Designing a minibinder for an HPr kinase/phosphorylase domain

The binder covers a largely helical patch on its target, an HPr kinase/phosphorylase C-terminal domain-containing protein from Eubacteriales. Here hydrophobic side chains lie beside a glycine-rich loop whose backbone is open to hydrogen bonding. All structures and outcomes below are computed, not measured.

Target sequence: MSFEKSEFYYKVYGLNVKSEIKIDEFVPTENSNYENAVSIKYSIMSEDIKESIKNNKKANFFKEEVWFYIDNVATYRVTNGNLIEFEPCENADPYLLRVFLMCSCLGFIMIQRDIVAIHGGTIVIDNKAIILTGNRGAGKSTLTTGLRLKGYPFISDDVAAIEIKDNIPMVKHGFPYQKLCSSAMDKLGYDKEKYFSFMSDTEIKYLVNAHDDFIYEDTRLFALCELSIGDVEEVQIEEIKGSEKLNKLIANRYRVEFVQAMGGISPIAFKTLLQIAKNIKFYKIIRPNGQFTVDKQIELLEEKIKILQSIN

Starting binder, 64 residues: MSADEQIMKLHEKSEKEKNELYKILMEYLKNDGSSDEDIEKVIKKYQEIDKNFYKKVDEVLEKE

Modelled complex:
């Protein structure tokens, strides 16, 4: 007879999380007022969901209910902005099991709560949060880590959750880990054999501890910087203005590909996006293909941040 | 009406139209009788709503 209660408490992205499964990567917290908590619970999925999976329908998306099945890992169900249920497969890999809780499931929670989160890493320069975004392979985690190793405070690697406080967009802390590909580990001087590795899609990635540089305080969002590869001789930086800032913010929203299936951008979320667009600078860094240019990217970004501060 | 209020109203109208097109698209993808041309027409309408939205937002911002 198993009777033991397993309850773990975390703070991440401005959310209070109560979980029946331990999530090693998250920042632990004390049990406190959890009326508005996100609950993560083991559950057995309904017969309707199980039948859908048998008929090769592996996901369903509504504003207040999302479920999805990951082969050999689990079925997840995310409801009402406050509940994440999961039913593990037999012999599910423990790391893969919690990765989908930490990423996809919390992403759906944030959409259900009308919370705006940007897909990118966040670093602080002169008390200004900078979100580094871009497509897979553009080098955003490498640049984030390069800045972190240069001594800038670290807020998050993959998700920048934003809360408007007194008309100012503030970035909420994530958790103190980064996921780096093999080439980034080598170029940044990490000994790969010392780090937990895992298969992500078709490549090996490494879980890097960033506790020493991690900060917990809300920080004013000053800018987004979208990193891209282009046909250029050297690294360039340019500013995006006008409605294109709003367009790019929406395009870089975390889990944006599911937003329309979940009812589209709500008035609350859109008001937040508009306030972010009005209160930030939006830069685009274009780097040449096939060169390691992180130091130059850092130099250009630092120049923009310090110049705008002195004009102030 | 403020620029922010104008943009909020533009968004509400755009999202209403996009949600209606999304329902049509999902019906087409569910039904075997839908043609690739019908699906492509809905996608093009969806893209045009977005294009017109950002054009109108720019017009509001230019009057500021």
């Amino acid at each position: 007879m198993s009777f033991e209660k397993s309850e773990f408490y975390y703070k991440v992205y401005g959310l209070n999380v109560k979980s029946e499964i331990k999530i090693d990567e998250f920042v632990p917290t004390e049990n406190s007022n959890y009326e508005n908590a996100v609950s993560i619970k083991y559950s057995i999925m309904s017969e309707d969901i199980k039948e859908s999976i048998k008929n090769n329908k592996k996901a369903n998306f509504f504003k207040e209910e999302v479920w999805f099945y990951i082969d050999n890992v689990a079925t997840y169900r995310v409801t009402n902005g406050n509940l994440i249920e999961f039913e593990p497969c037999e012999n599910a890999d423990p790391y893969l099991l919690r990765v989908f809780l930490m990423c996809s499931c919390l992403g759906f929670i944030m959409i259900q709560r009308d919370i705006v989160a940007i897909h990118g890493g966040t670093i602080v320069i002169d008390n200004k949060a900078i979100i580094l975004t871009g497509n897979r392979g553009a080098g955003k985690s490498t640049l984030t880590t390069g800045l972190r190793l240069k001594g800038y405070p670290f807020i998050s690697d993959d998700v920048a959750a934003i809360e408007i406080k007194d008309n100012i967009p503030m970035v909420k802390h994530g958790f103190p880990y980064q996921k780096l590909c093999s080439s980034a580990m080598d170029k940044l001087g990490y000994d790969k054999e010392k780090y937990f590795s895992f298969m992500s899609d078709t490549e090996i990635k490494y879980l890097v501890n960033a506790h020493d540089d991690f900060i917990y305080e809300d920080t004013r969002l000053f800018a987004l910087c979208e990193l891209s590869i282009g046909d250029v001789e050297e690294v360039q930086i340019e500013e995006i203005k006008g409605s294109e800032k709003l367009n790019k913010l929406i395009a870089n929203r975390y889990r944006v590909e599911f937003v329309q299936a979940m009812g589209g951008i709500s008035p609350i979320a859109f008001k937040t996006l508009l306030q972010i667009a009005k209160n930030i600078k939006f830069y685009k860094i274009i780097r040449p293909n096939g060169q390691f240019t992180v130091d130059k990217q850092i130099e250009l970004l630092e120049e923009k941040i310090k110049i705008l501060q002195s004009i102030n | 009406m403020s620029a922010d209020e104008q943009i909020m109203k533009l968004h509400e109208k755009s999202e209403k139209e996009k949600n209606e097109l999304y329902k049509i698209l999902m019906e087409y993808l569910k039904n075997d009788g839908s043609s690739d041309e019908d699906i492509e027409k809905v996608i093009k309408k969806y893209q045009e709503i977005d294009k017109n939205f950002y054009k109108k937002v720019d017009e509001v911002l230019e009057k500021e």

The binder's first helix runs past target Leu274, Phe270, the Gly263–Ser266 loop and Gln260, while its second reaches target Ser243. Each variant is compared with the template, meaning the best design so far.

What do H11L, N19Y and Y46K do together? Binder His11 hydrogen-bonds to the backbone of target Ile265 and rests against Phe270. Binder Asn19 and Tyr46 hydrogen-bond to target Gln260, with Asn19 also reaching the Gly263 backbone. Predicted binding is far weaker, and the variant cannot be placed reliably. Lost hydrogen bonds are a plausible cause, though no single mutation can be blamed.

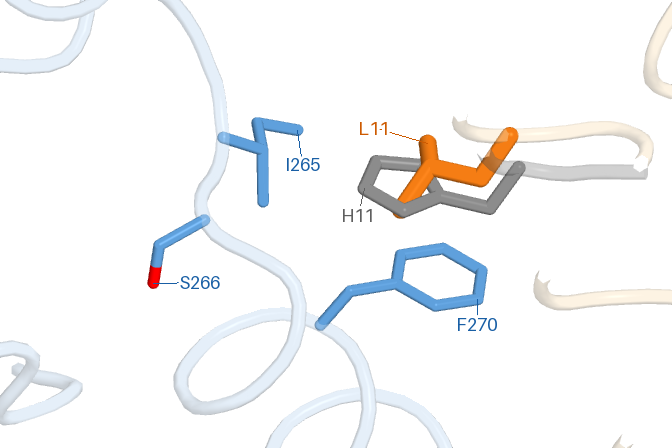
H11L beside target Ile265, Ser266 and Phe270, with the old side chain gray, the new one orange and target residues blue. Only one of the repeated predictions is pictured each time, with dashes for its possible hydrogen bonds; the text counts only contacts that most of the models share.

How does a variant with D4F, E15H and N19R fare? Binder Asp4 touches target Leu274 and forms a salt bridge with Lys278, while binder Glu15 and Asn19 hydrogen-bond to the loop backbone. It ranks far worse, with no dependable binding mode. Removing two acids and adding an arginine may suit this lysine-bearing surface poorly.

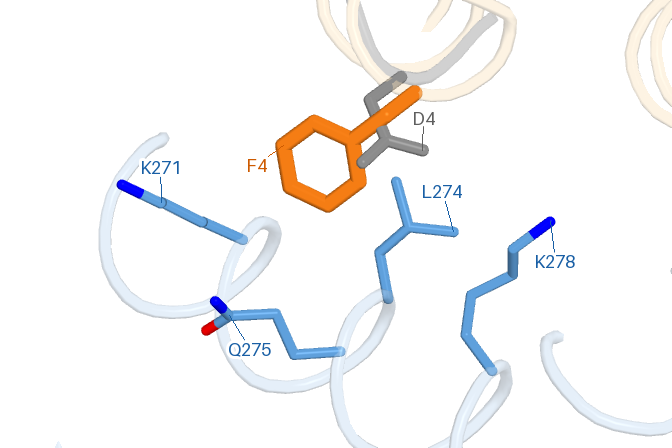
D4F with target Lys271, Leu274, Gln275 and Lys278.

What about D58L alone? On the second helix, Asp58 hydrogen-bonds to both the backbone and side chain of target Ser243. The mutation is predicted to be strongly deleterious, leaving the binder's position uncertain. Leucine's side chain can form neither bond, which suggests that this polar pairing is an anchor.

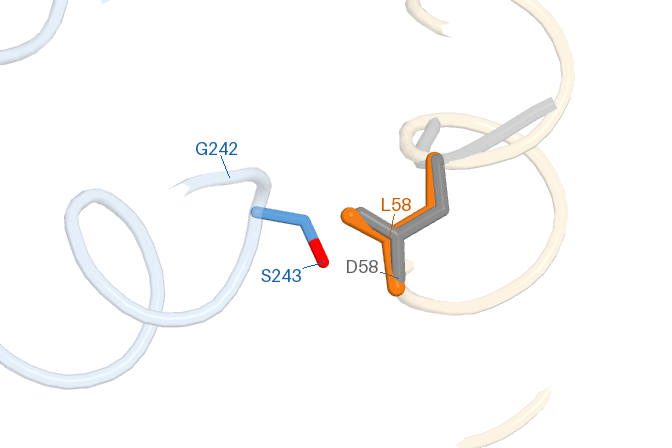
D58L with target Gly242 and Ser243.

What happens when D4N replaces the acid facing target Leu274 and Lys278 with an amide? Predicted affinity decreases sharply, and no trustworthy complex emerges. Asparagine keeps roughly the same size without the charge, so the salt bridge is probably what matters.

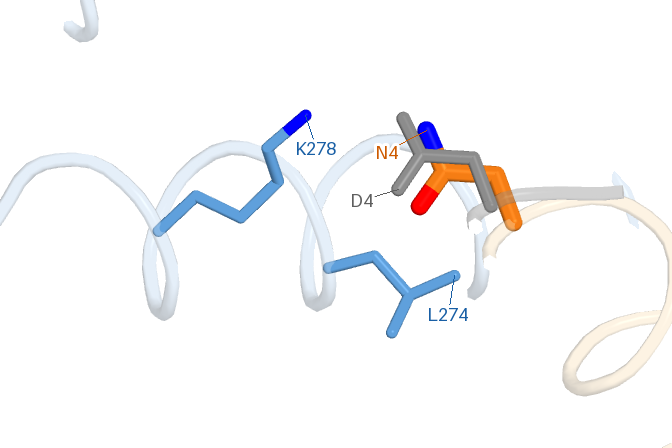
D4N with target Leu274 and Lys278.

How do H11V, K18S and L61E affect the complex? Binder His11 meets target Ile265 and Phe270, Lys18 lies against target Gln260, and Leu61 covers target Gly242. The set is predicted to destabilize it severely, and the new contacts are unresolved. Valine cannot supply histidine's hydrogen bond, and glutamate brings charge to a nonpolar contact; either could contribute.

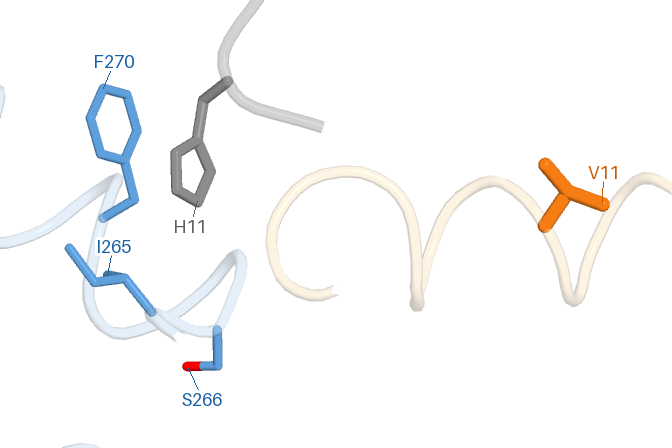
H11V with target Ile265, Ser266 and Phe270.

What follows from Y54F? Binder Tyr54 contacts target Ser243, Leu246 and Asn247, and its backbone hydrogen-bonds to Ser243. The mutation is predicted to be about neutral, so the template stays. Phe54 keeps the Leu246 and Asn247 contacts but loses those with Ser243, suggesting that the ring does most of the useful work.

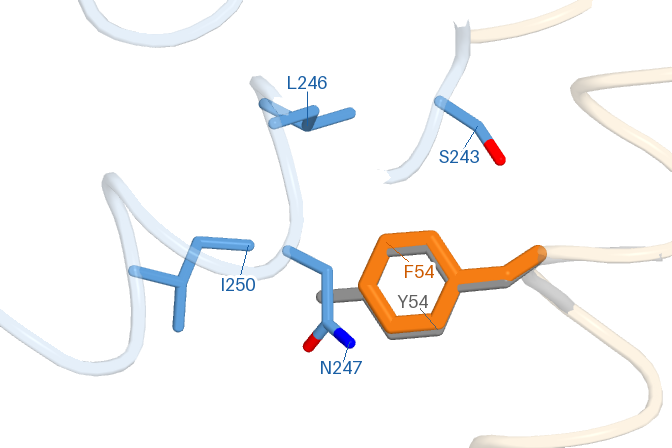
Y54F with target Ser243, Leu246, Asn247 and Ile250.

What is the effect of pairing K18Q with N19Q? Binder Lys18 leans on target Gln260, and Asn19 hydrogen-bonds to target Gln260 and the Gly263 backbone. Predicted affinity increases, and this variant becomes the template. Gln18 only grazes Gln260, but Gln19 bonds to both its backbone and side chain while resting on Gly263. Elsewhere, binder Glu15 gains contact with target Gly264 and Ile265, and binder Tyr46 loses its packing against Gln260. The longer amide at position 19 may fit better, although neither mutation is tested alone.

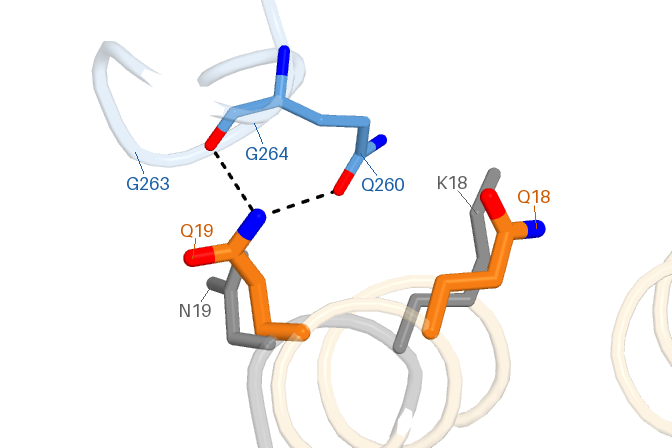
N19Q and K18Q with target Gln260, Gly263 and Gly264.

Where do I7A, Q18S and Y54L leave the design? Binder Ile7 sits against target Phe270 and Leu274, Gln18 brushes target Gln260, and Tyr54 spans target Ser243, Leu246 and Asn247. The variant ranks much worse and has no reliable placement. Smaller side chains at positions 7 and 54 may leave gaps under both helices.

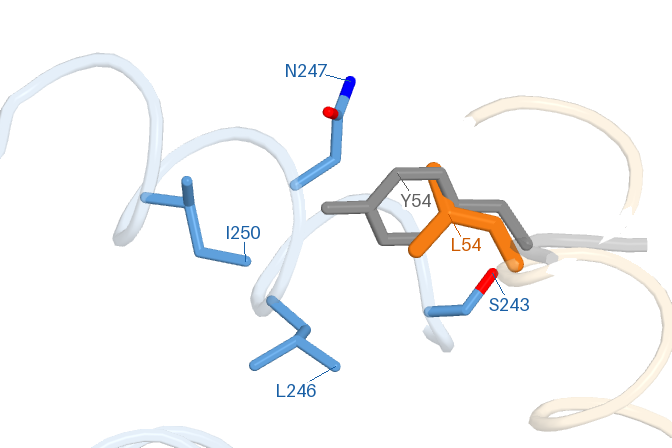
Y54L with target Ser243, Leu246, Asn247 and Ile250.

What does K9A do, at a first-helix position with no persistent target contact? Predicted binding is essentially unchanged, and the mutation is not adopted. Ala9 also stays clear of the target, consistent with a position outside the interface.

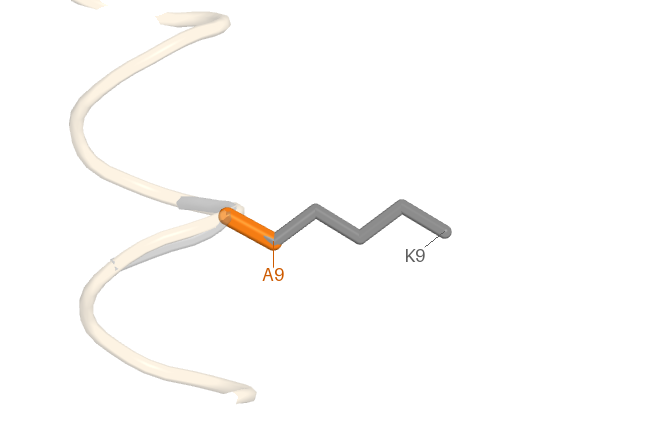
K9A, with no target residue near enough to draw.

How does the complex respond to H11D, where the binder's histidine meets target Ile265 and Phe270? This is predicted to be highly deleterious, with no credible docking arrangement. Aspartate is shorter, lacks a ring and normally cannot donate a side-chain hydrogen bond. Its charge is probably also costly beside these hydrophobic residues.

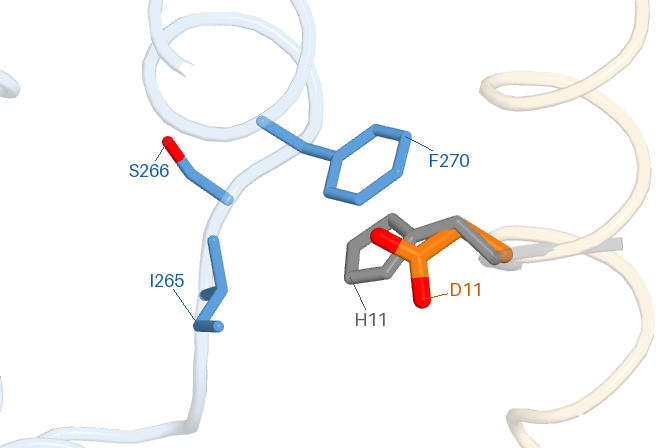
H11D with target Ile265, Ser266 and Phe270.

What comes of H11Q, Q19I and Y54S? Binder His11 and Gln19 hydrogen-bond to target Ile265 and Gln260 respectively, and Tyr54 covers target Leu246 and Asn247. Predicted affinity decreases steeply, and the interface cannot be defined. Glutamine might preserve a bond at position 11, but isoleucine has no amide and two rings disappear, so several losses may add up.

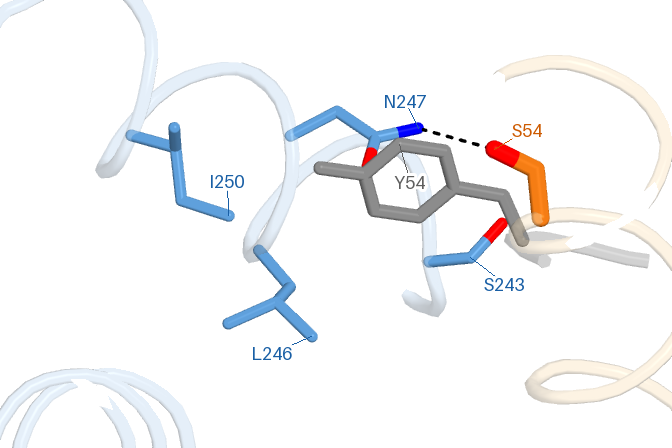
Y54S with target Ser243, Leu246, Asn247 and Ile250.

And M8Q, H11N and D58Y? Binder Met8 nestles against target Pro267, Phe270 and Lys271, His11 engages target Ile265, and Asp58 bonds to target Ser243. Together they are predicted to destabilize the complex greatly, leaving its geometry in doubt. The earlier D58L result makes loss of the aspartate one likely cause, though the other mutations may contribute.

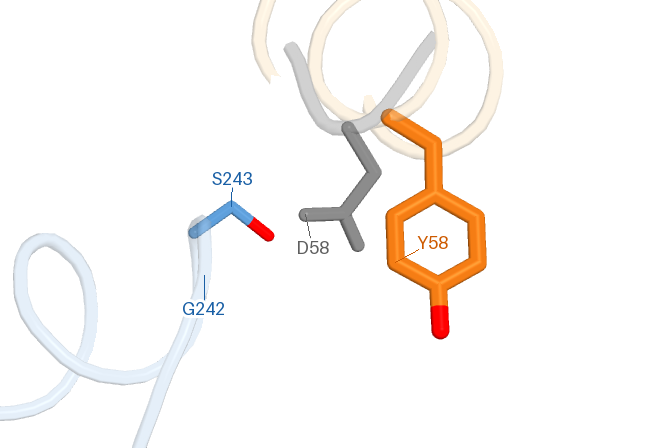
D58Y with target Gly242 and Ser243.

What does I49V do, at a second-helix position with no persistent target contact? It is predicted to be beneficial and joins the template. Val49 makes no lasting contact either, so the contacts do not explain the gain.

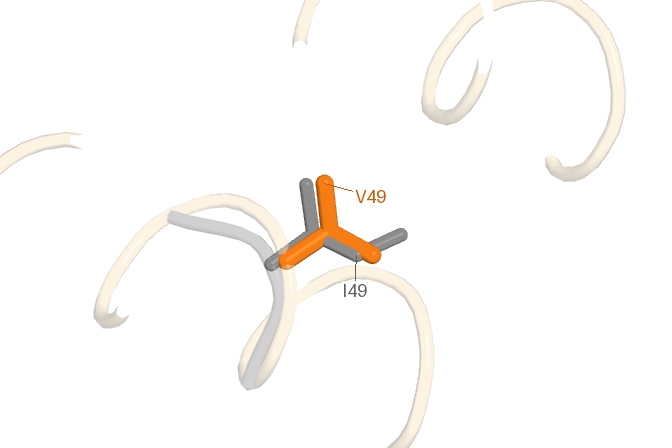
I49V, with no target residue near enough to draw.

How does a variant carrying I7M, E15M and F53N compare? Binder Ile7 touches target Phe270 and Leu274, and Phe53 touches target Leu246 and Phe270. Binder Glu15 now hydrogen-bonds to target Gln260 as well as the Ile265 backbone. The variant ranks far worse and is modelled in a different position. Met7 meets target Glu25, Tyr177 and Leu207, Met15 meets target Asp201, and Asn53 has no consistent partner. Weakened packing around Phe270 and lost hydrogen bonds may make the original site less favorable.

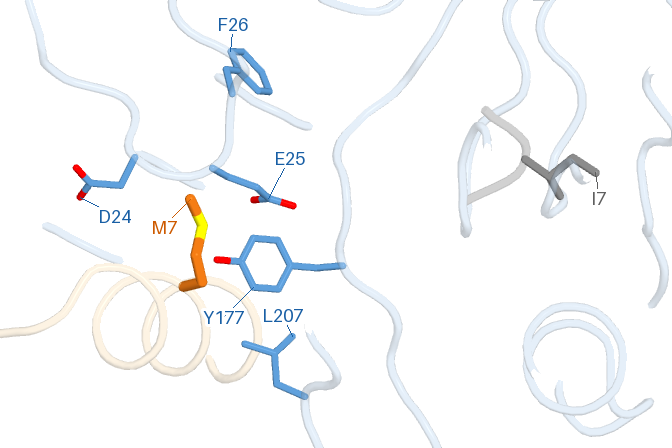
I7M with target Glu25, Tyr177 and Leu207.

What results from M8K, H11A and Q19N? Binder Met8 and His11 both touch target Phe270, and Gln19 bonds to target Gln260. Predicted binding is much weaker, with no convincing fit. Asparagine was tolerated at position 19 in the starting design, so suspicion falls mainly on the missing histidine and the new positive charge near target Lys271.

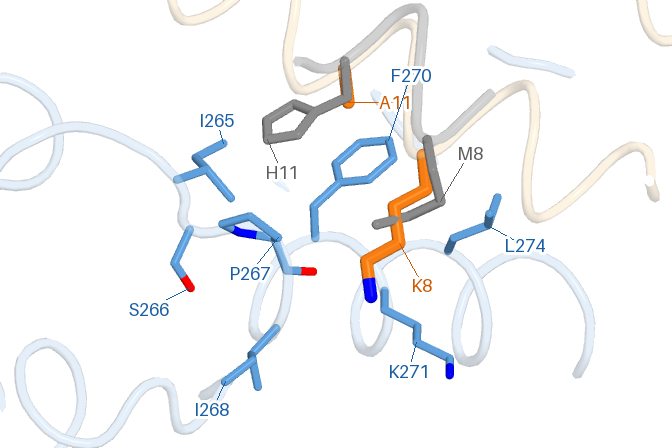
H11A and M8K with target Ile265, Pro267, Phe270 and Lys271.

What happens with K9A, Y28K and D50E, when none of the original residues holds a regular target contact? Predicted binding is stronger, and all three mutations are kept. Ala9 and Lys28 on the first helix and Glu50 on the second gain no stable contacts, leaving the improvement unexplained. K9A alone was about neutral on an earlier template, which hints at the other two or the combination.

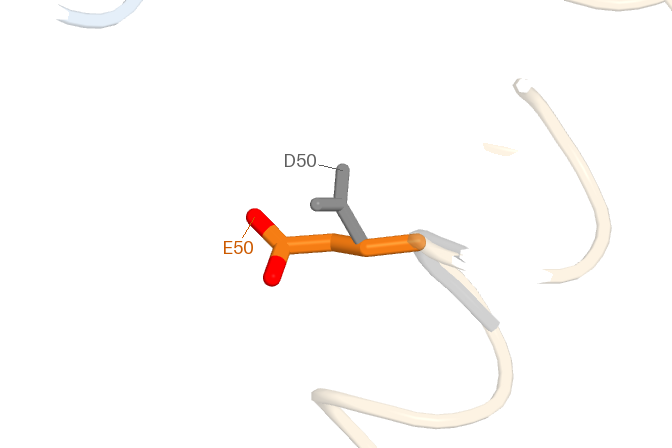
D50E, with no target residue near enough to draw.

This last variant is the best overall, carrying K9A, K18Q, N19Q, Y28K, I49V and D50E. It ranks far better than the start, and its interface is predicted with confidence.

Final binder: MSADEQIMALHEKSEKEQQELYKILMEKLKNDGSSDEDIEKVIKKYQEVEKNFYKKVDEVLEKE

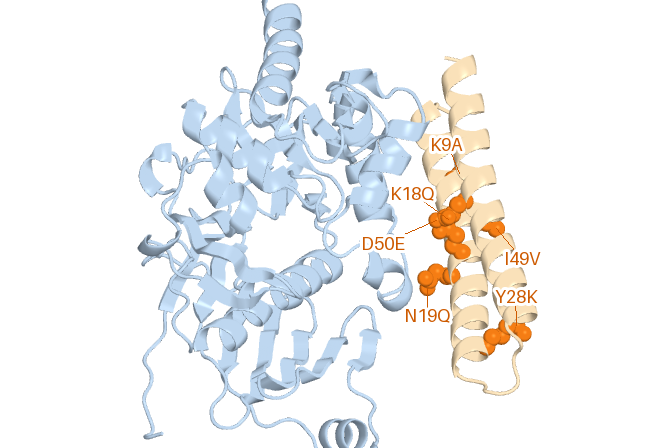
The final complex, with the target pale blue, the binder pale orange and side chains that differ from the start as orange spheres.

The predictions favor a binder that surrounds target Phe270 with hydrophobic side chains, here Ile7, Met8 and Phe53, and lays an aromatic ring at position 54 against target Leu246 and Asn247. Single mutations give the clearest support to three polar binder residues: Asp4 opposite target Lys278, His11 at the target Ile265 backbone, and Asp58 at target Ser243. Combined mutations also point to binder Glu15 and Gln19 as partners for target Gln260 and the adjoining loop. Binder Tyr22, Tyr46, Val57 and Leu61 complete the modelled interface, though their individual importance is untested.

The predictions argue against neutralizing binder position 4, putting an acid at 11 or making 58 hydrophobic. Less directly, they disfavor shrinking the hydrophobic contacts or making them polar. With those anchors preserved, positions that do not touch the target can still improve predicted binding.